The target was a bacterial DUF1285 domain-containing protein, possibly just one domain of it. Its binding site spanned strands, loops and a helical stretch, mixing hydrophobic side chains with charged ones, many of them acidic.

Target sequence: MESELKEMIIPKEDALFWLDKNGVWHGENGKFEHPKIIRHFNASIKKDDMGYHLCQPREGFLEKVYFTYEDTALFVIDIIEEKDAQLTLLLSTREPLILEPGQLYTCNDNLYVQTPEHCIKFSQRALVKISAFLEDDGENLCLDLGGVLHEIPEKDVCNSGQ

Starting binder, a nanobody (VHH): QVQLVESGGGLVQAGGSLRLSCAASGFTLSDYWAHWYRQAPGKEREWVAAILRSGSTTHYADSVKGRFTISRDNAKNTVYLQMNSLKPEDTAVYYCNVEKRFGFVPIEGYWGQGTQVTVSA

The two are predicted to dock like this:
């Protein structure tokens, strides 16, 4: 059985925080700077049919606070090279995601992963790390995994705008 | 100096109505999200209703939905709970709780001392 907690929905118009195109949280009083709060916000990100929200249990109810984001709600923040020429992406939620090369694309000079559920933007740090596996063959950008090249298409329209 | 005071409780027969008030002094309630909770003797405190700062969004526990209405009057610095079709199981001390947030995180809050509601069969 699913949880019996009542859901309290706070629409994005009433959320007093938002996520910018670089994965930085902002509130009424400016940019968030406290690492523990930032980790808590990122770890609380969930998605349902109404979109991305922060989710936390409260006394007697489950709070869902929907928020505005400029590009994507999720970011790749680190890359872990596995022994068998695989890459594991660490997301801003701290969840791992095994990279499937066919899910990569570029748009407006940014790198994204498109899964069935999410569009995920590479942070600047993660982009620097994955650059060690990128090749430009003069025609296409490619991901080199264990000597096998995977083309990374460029899209004119990014999936991330909201 | 800072106070949050509930009023309007009392004894009422089943099927009756009561209106609770929660008045703030020493601070501006319009900056705060407000809740009503209740606690019956020997039981855990139970969330009843919530209202956001603007008053446009309200939420209710299933046990009171359709019978209770939370509202606010920011000009009077007061939150209300209109309780209709009261049942003996609504007997409890009702508490007002307000909180201010930094984004998702509660940073400041106050509780009232409660008001007794007793519903006789």
């Amino acid at each position: 059985m699913e949880s019996e907690l009542k859901e309290m929905i706070i629409p994005k118009e009433d959320a007093l925080f938002w996520l910018d195109k670089n994965g930085v949280w902002h509130g009424e009083n400016g940019k968030f700077e406290h690492p523990k709060i930032i980790r808590h916000f990122n770890a609380s990100i969930k998605k349902d049919d109404m979109g991305y929200h922060l989710c936390q249990p409260r006394e007697g109810f489950l709070e869902k606070v929907y928020f505005t984001y400029e590009d994507t709600a999720l970011f790749v923040i680190d890359i872990i090279e596995e022994k068998d020429a695989q890459l594991t992406l660490l997301l801003s939620t701290r969840e791992p995601l095994i990279l499937e090369p066919g899910q990569l694309y570029t748009c407006n000079d940014n790198l994204y992963v498109q899964t069935p559920e999410h569009c995920i933007k590479f942070s600047q740090r993660a982009l620097v790390k994955i650059s060690a596996f990128l090749e430009d063959d003069g025609e296409n950008l490619c991901l080199d995994l264990g000597g096998v090249l995977h083309e990374i298409p460029e899209k004119d329209v990014c999936n991330s705008g909201q | 100096q800072v106070q949050l005071v509930e009023s309007g409780g009392g004894l009422v027969q089943a099927g009756g109505s009561l209106r609770l008030s929660c008045a703030a002094s020493g601070f501006t309630l319009s900056d705060y999200w407000a809740h009503w909770y209740r606690q019956a003797p020997g039981k855990e405190r139970e969330w009843v209703a919530a209202i956001l700062r603007s008053g446009s969004t309200t939420h209710y526990a299933d046990s009171v939905k359709g019978r209770f209405t939370i509202s606010r009057d920011n000009a009077k610095n007061t939150v209300y709970l209109q309780m209709n079709s009261l049942k003996p199981e609504d007997t409890a001390v009702y508490y007002c709780n307000v909180e201010k947030r930094f984004g998702f995180v509660p940073i400041e809050g106050y509780w009232g001392q409660g008001t007794q509601v007793t519903v006789s069969a």

Numbering is sequential along each chain and follows no antibody scheme. All structures and binding changes here were computed, not observed. Each variant was made from the best design so far, called the template.

## Variant 1: positions 33, 101 and 106

Our model estimated that changing tryptophan 33 to asparagine, arginine 101 to leucine and proline 106 to isoleucine left binding about the same. In CDR1, position 33 stopped packing against target Met8 and Ile10. In CDR3, position 101 lost its salt bridge to target Glu63 but escaped the like charge of target Arg58, against which the new Ile106 settled. Gains and losses may have cancelled. The starting design remained the template.

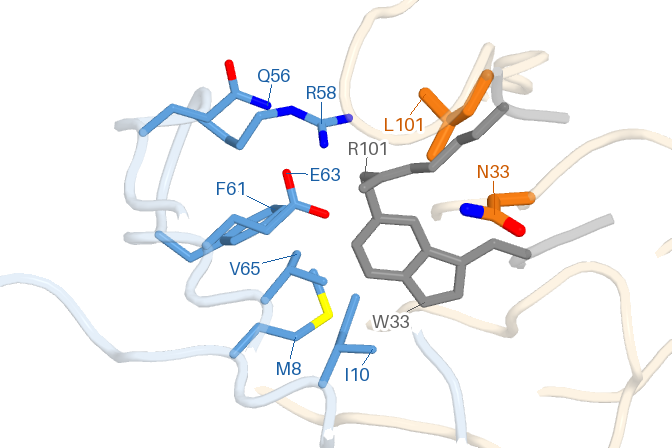
Arginine 101 to leucine and tryptophan 33 to asparagine (old side chains gray, new orange), with target residues including Met8, Ile10, Arg58 and Glu63 (blue). The close-ups each come from a single predicted structure, whose polar contacts are dashed; the text follows the consensus of the predictions, so the two can differ.

## Variant 2: positions 54, 99 and 104

Changing serine 54 to alanine, glutamate 99 to lysine and phenylalanine 104 to leucine was predicted to reduce affinity sharply from the template's. No reliable pose emerged. Binder Ser54 had made no steady contact, but Glu99 had paired with target Arg58, and Phe104 had nestled among target residues including Phe17, Phe41 and Leu54. The charge reversal and the lost ring, both in CDR3, were plausible causes, though neither was isolated.

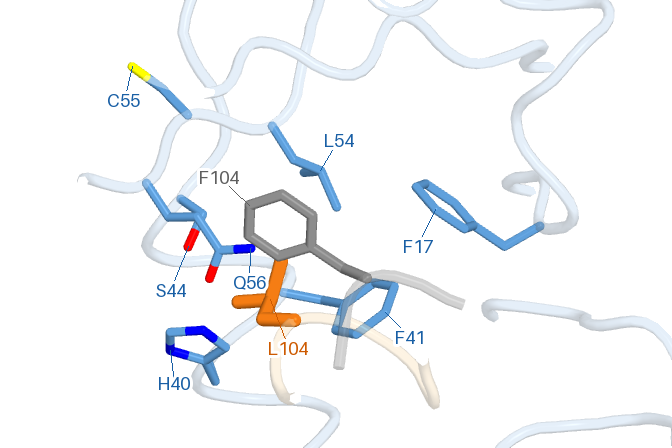
Phenylalanine 104 to leucine, laid onto the template's pose, with target Phe17, Phe41, Leu54 and Gln56.

## Variant 3: position 105

Think of valine 105 to isoleucine as a predicted upgrade to binding. The larger CDR3 side chain kept its contact with target Phe41 and also reached His40. Neighbouring binder Phe104 gained target His40 too, while losing Cys55 and Val65. Fuller coverage of the target's helix probably explained the gain, and this variant became the template.

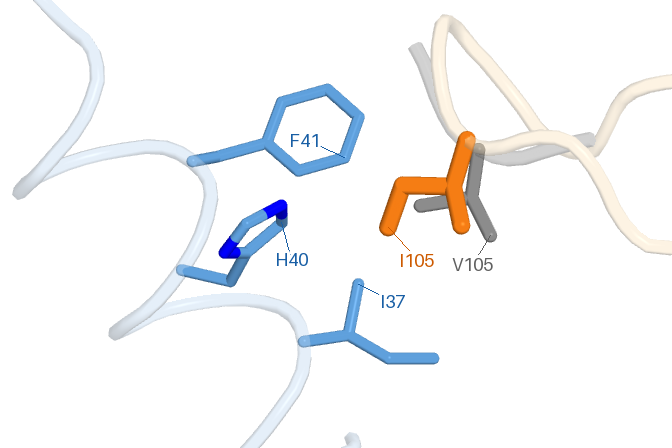
Valine 105 to isoleucine, with target Ile37, His40 and Phe41.

## Variant 4: position 56

By our model's estimate, serine 56 to glutamate made little difference to binding. The CDR2 serine had only grazed target Asp14, and the glutamate found no steady partner, perhaps keeping its charge in solvent. The template was kept.

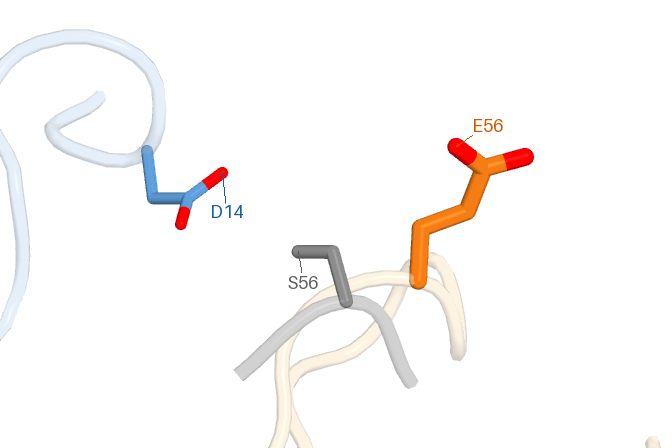
Serine 56 to glutamate, with target Asp14.

## Variant 5: position 101

Arginine 101 to leucine, compared with the template, was predicted to reduce affinity and was dropped. The binder could not be placed with confidence. Leucine cannot form the arginine's salt bridge to target Glu63, which seemed to be worth more than relief from the nearby positive charge of target Arg58.

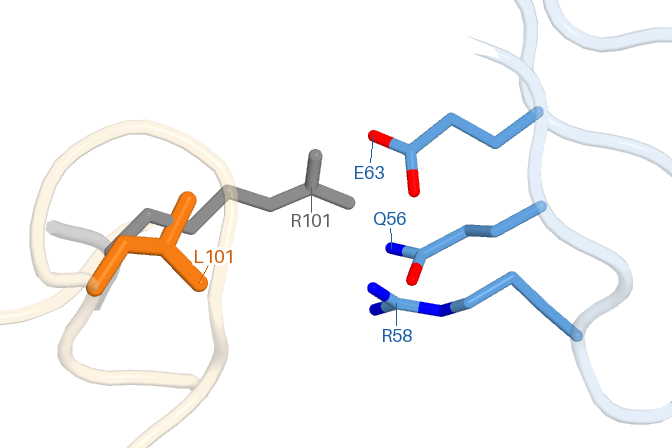
Arginine 101 to leucine, with target Gln56, Arg58 and Glu63.

## Variant 6: positions 57, 59 and 101

Together, threonine 57 to methionine, histidine 59 to leucine and arginine 101 to lysine amounted to a large downgrade in predicted binding, with no dependable pose. In the template's CDR2, Thr57 had hydrogen-bonded to target Asp14, while His59 had rested on target Met8 and Ile9 and bonded to the latter's backbone. Their hydrophobic replacements were ill suited to those bonds, and lysine kept arginine's charge without its geometry. Any of these could have contributed, and none was retained.

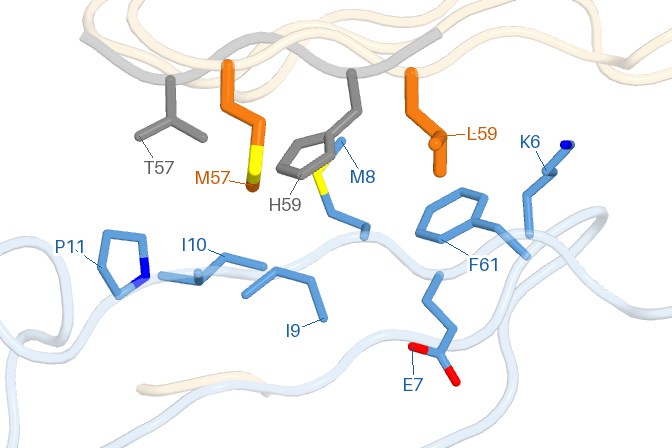
Histidine 59 to leucine and threonine 57 to methionine, with target Met8, Ile9, Ile10 and their neighbours.

## Variant 7: position 56

Our model estimated that serine 56 to arginine left binding essentially unchanged. Where serine had barely reached target Asp14, arginine formed a salt bridge. An exposed ion pair may only repay the cost of shedding water and ordering a long side chain. The template stayed as it was.

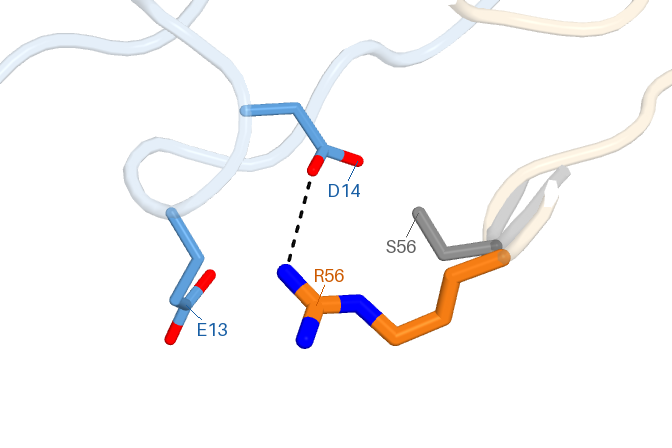
Serine 56 to arginine, with target Glu13 and Asp14.

## Variant 8: position 52

Leucine 52 to arginine was predicted to cut affinity far below the template's. This CDR2 leucine had lain against target Ile10 and Asp14. The variant's pose was uncertain, but a long, charged side chain probably fitted poorly beside the hydrophobic isoleucine, even with an acid nearby.

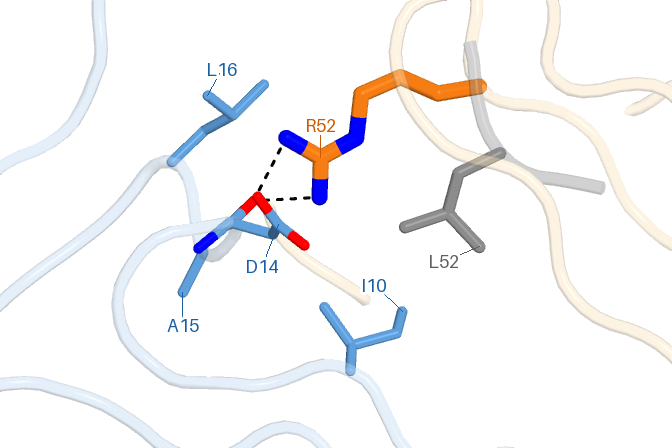
Leucine 52 to arginine, with target Ile10, Asp14, Ala15 and Leu16.

## Variant 9: position 101

Think of arginine 101 to tyrosine as a steep downgrade from the template in modelled binding. No convincing complex was found. Like leucine, tyrosine offered no positive charge to target Glu63, again suggesting that the salt bridge mattered.

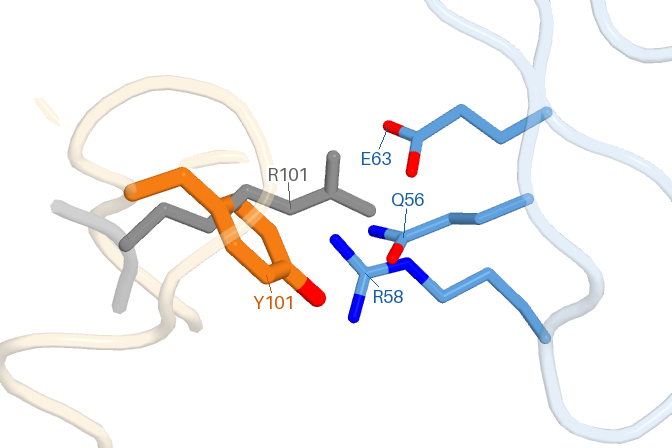
Arginine 101 to tyrosine, with target Gln56, Arg58 and Glu63.

## Variant 10: positions 56, 58 and 102

Our model estimated that serine 56 to arginine, threonine 58 to isoleucine and phenylalanine 102 to asparagine together boosted binding. Binder Arg56 formed a salt bridge with target Asp14 and a hydrogen bond to the backbone of Glu13. Position 58 had no steady contact before or after. In CDR3, Asn102 kept the phenylalanine's contact with target Phe32 but not Ile37.

Elsewhere, binder Arg53 gained packing against target Leu16, binder Ser54 hydrogen-bonded to target Asp14, and binder Phe104 regained target Cys55. CDR2 may have seated better on the acidic loop, but no single substitution could be credited, and Arg56 alone had been neutral. All three passed into the new template.

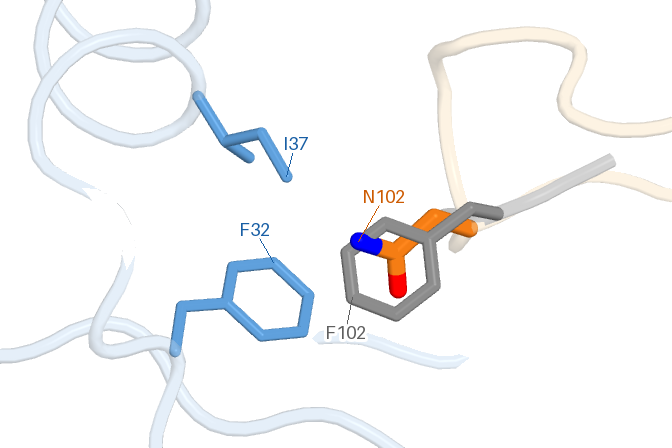
Phenylalanine 102 to asparagine, with target Phe32 and Ile37.

## Variant 11: positions 53, 54 and 99

Arginine 53 to lysine, serine 54 to glycine and glutamate 99 to aspartate were jointly predicted to reduce affinity greatly, and were discarded. The pose was unresolved. Glycine removed the hydroxyl that had bonded to target Asp14. The other two kept their charges but had less reach, possibly straining the salt bridges from position 53 to target Glu28 and from position 99 to target Arg58. Their effects could not be separated.

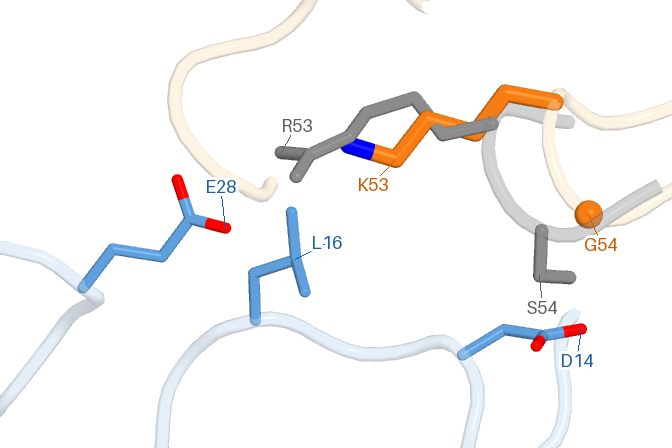
Arginine 53 to lysine and serine 54 to glycine, with target Asp14, Leu16 and Glu28.

## Variant 12: position 101

On this template, arginine 101 to leucine counted as a large downgrade to computed binding and was not kept. The leucine only brushed target Leu16, and the bridge to target Glu63 was gone. Binder Ser54 also lost its bond to target Asp14, while framework Trp47 picked up target Lys6. These distant changes suggested that the arginine helped position the whole binder.

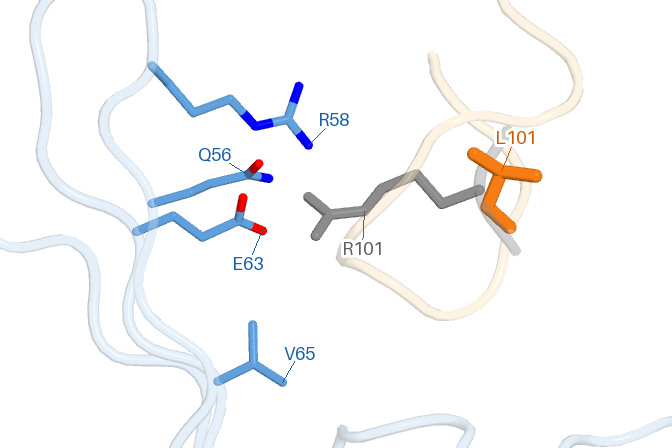
Arginine 101 to leucine, with target Gln56, Arg58, Glu63 and Val65.

## Variant 13: position 31

In our model, aspartate 31 to glutamate did not appreciably change binding. Neither acid at this CDR1 position held a contact with the target, so the extra length presumably had nothing to act on. The template stood.

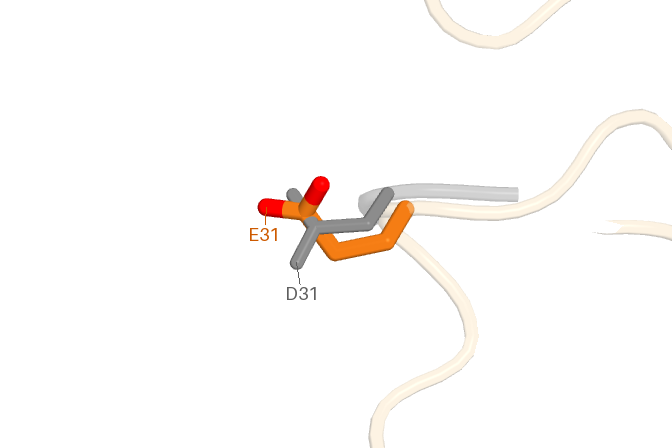
Aspartate 31 to glutamate, with no target residue close enough to draw.

## Variant 14: position 109

Glycine 109 to aspartate was predicted to roughly preserve affinity. This CDR3 position had no lasting target contact in either form, which likely explained its tolerance of a new charge. The substitution was not carried forward.

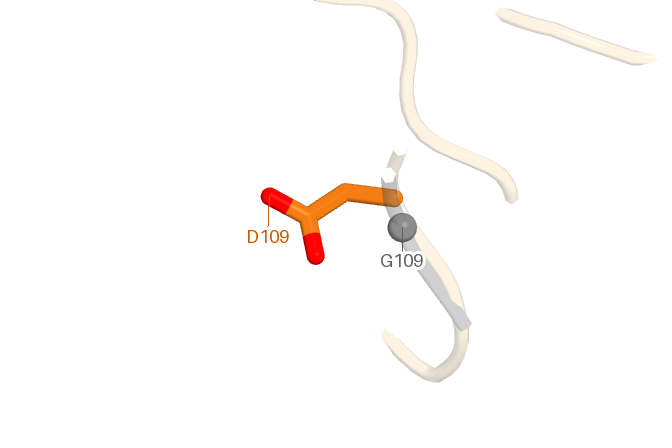
Glycine 109 to aspartate, with no target residue near enough to show.

## Variant 15: position 33

Think of tryptophan 33 to asparagine, made alone, as an upgrade to predicted binding. The CDR1 tryptophan had touched target Ile10, whereas asparagine made no steady contact, so the contacts did not explain the gain. In hindsight, this substitution may have offset the loss of binder Arg101 in variant 1. It joined the template.

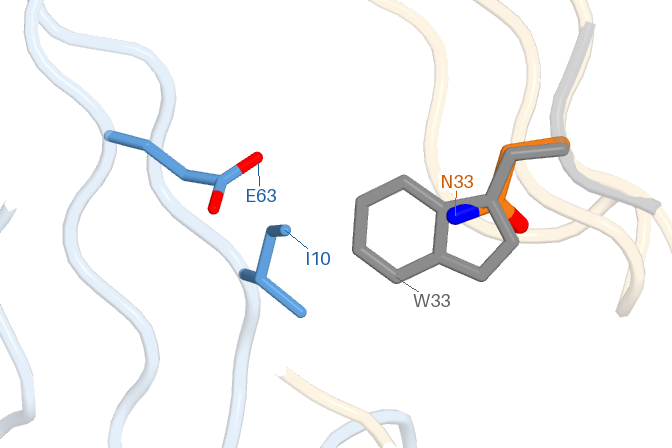
Tryptophan 33 to asparagine, with target Ile10 and Glu63.

## Variant 16: position 105

Our model estimated that isoleucine 105 to aspartate left binding about level. Packing against target Ile37, His40 and Phe41 gave way to a hydrogen bond with His40. Isoleucine and aspartate both engaged that histidine, unlike the original valine, so reaching it may have mattered more than hydrophobicity. The template kept isoleucine.

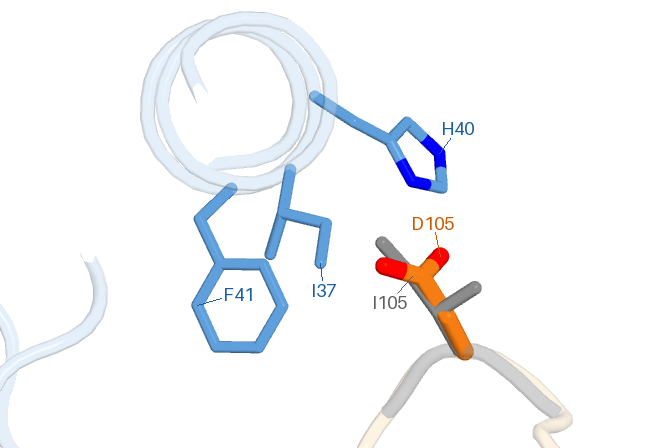
Isoleucine 105 to aspartate, with target Ile37, His40 and Phe41.

## The final design

Variant 15 was the best overall, with a confidently modelled interface and far better predicted binding than the start. It carried Asn33, Arg56, Ile58, Asn102 and Ile105.

Final sequence: QVQLVESGGGLVQAGGSLRLSCAASGFTLSDYNAHWYRQAPGKEREWVAAILRSGRTIHYADSVKGRFTISRDNAKNTVYLQMNSLKPEDTAVYYCNVEKRNGFIPIEGYWGQGTQVTVSA

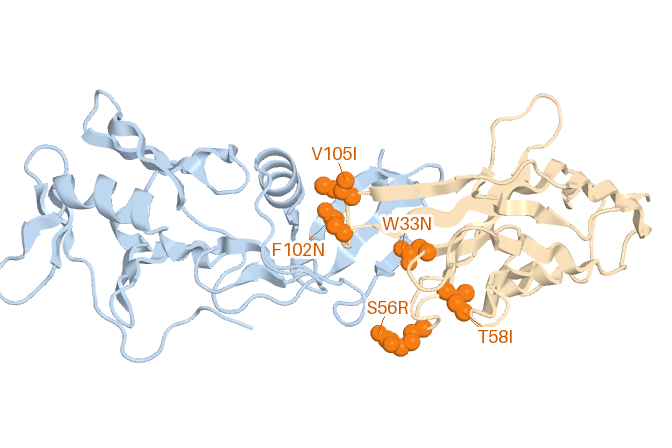
The final complex, with the target pale blue, the binder pale orange and side chains that differ from the start as orange spheres.

## What this target wants

In CDR3, the predictions favored complementary charges, with Glu99 facing target Arg58 and Arg101 facing target Glu63. The case for Arg101 was strongest, since every lone replacement lowered predicted affinity. The favored designs also kept aromatic Phe104 among target Phe17, Phe41 and Leu54, and reached target His40 from position 105, where packing or a hydrogen bond served.

In CDR2, they favored hydrophobic Leu52 against target Ile10, Arg53 paired with target Glu28, His59 bonded to the backbone of target Ile9, and hydrogen-bond donors around target Asp14. Support for binder positions 53, 54, 57, 59, 99 and 104 came only from contacts and combined substitutions. Framework contacts, such as Arg45 with target Glu59 and Trp47 with target Met8 and Phe61, persisted but went untested.

Binder position 33 did better with asparagine than tryptophan, while lone substitutions at 31, 56 and 109 mattered little. The predictions argued against uncharged residues at 101, arginine at 52, and disturbing several established polar contacts at once, even with conservative substitutions.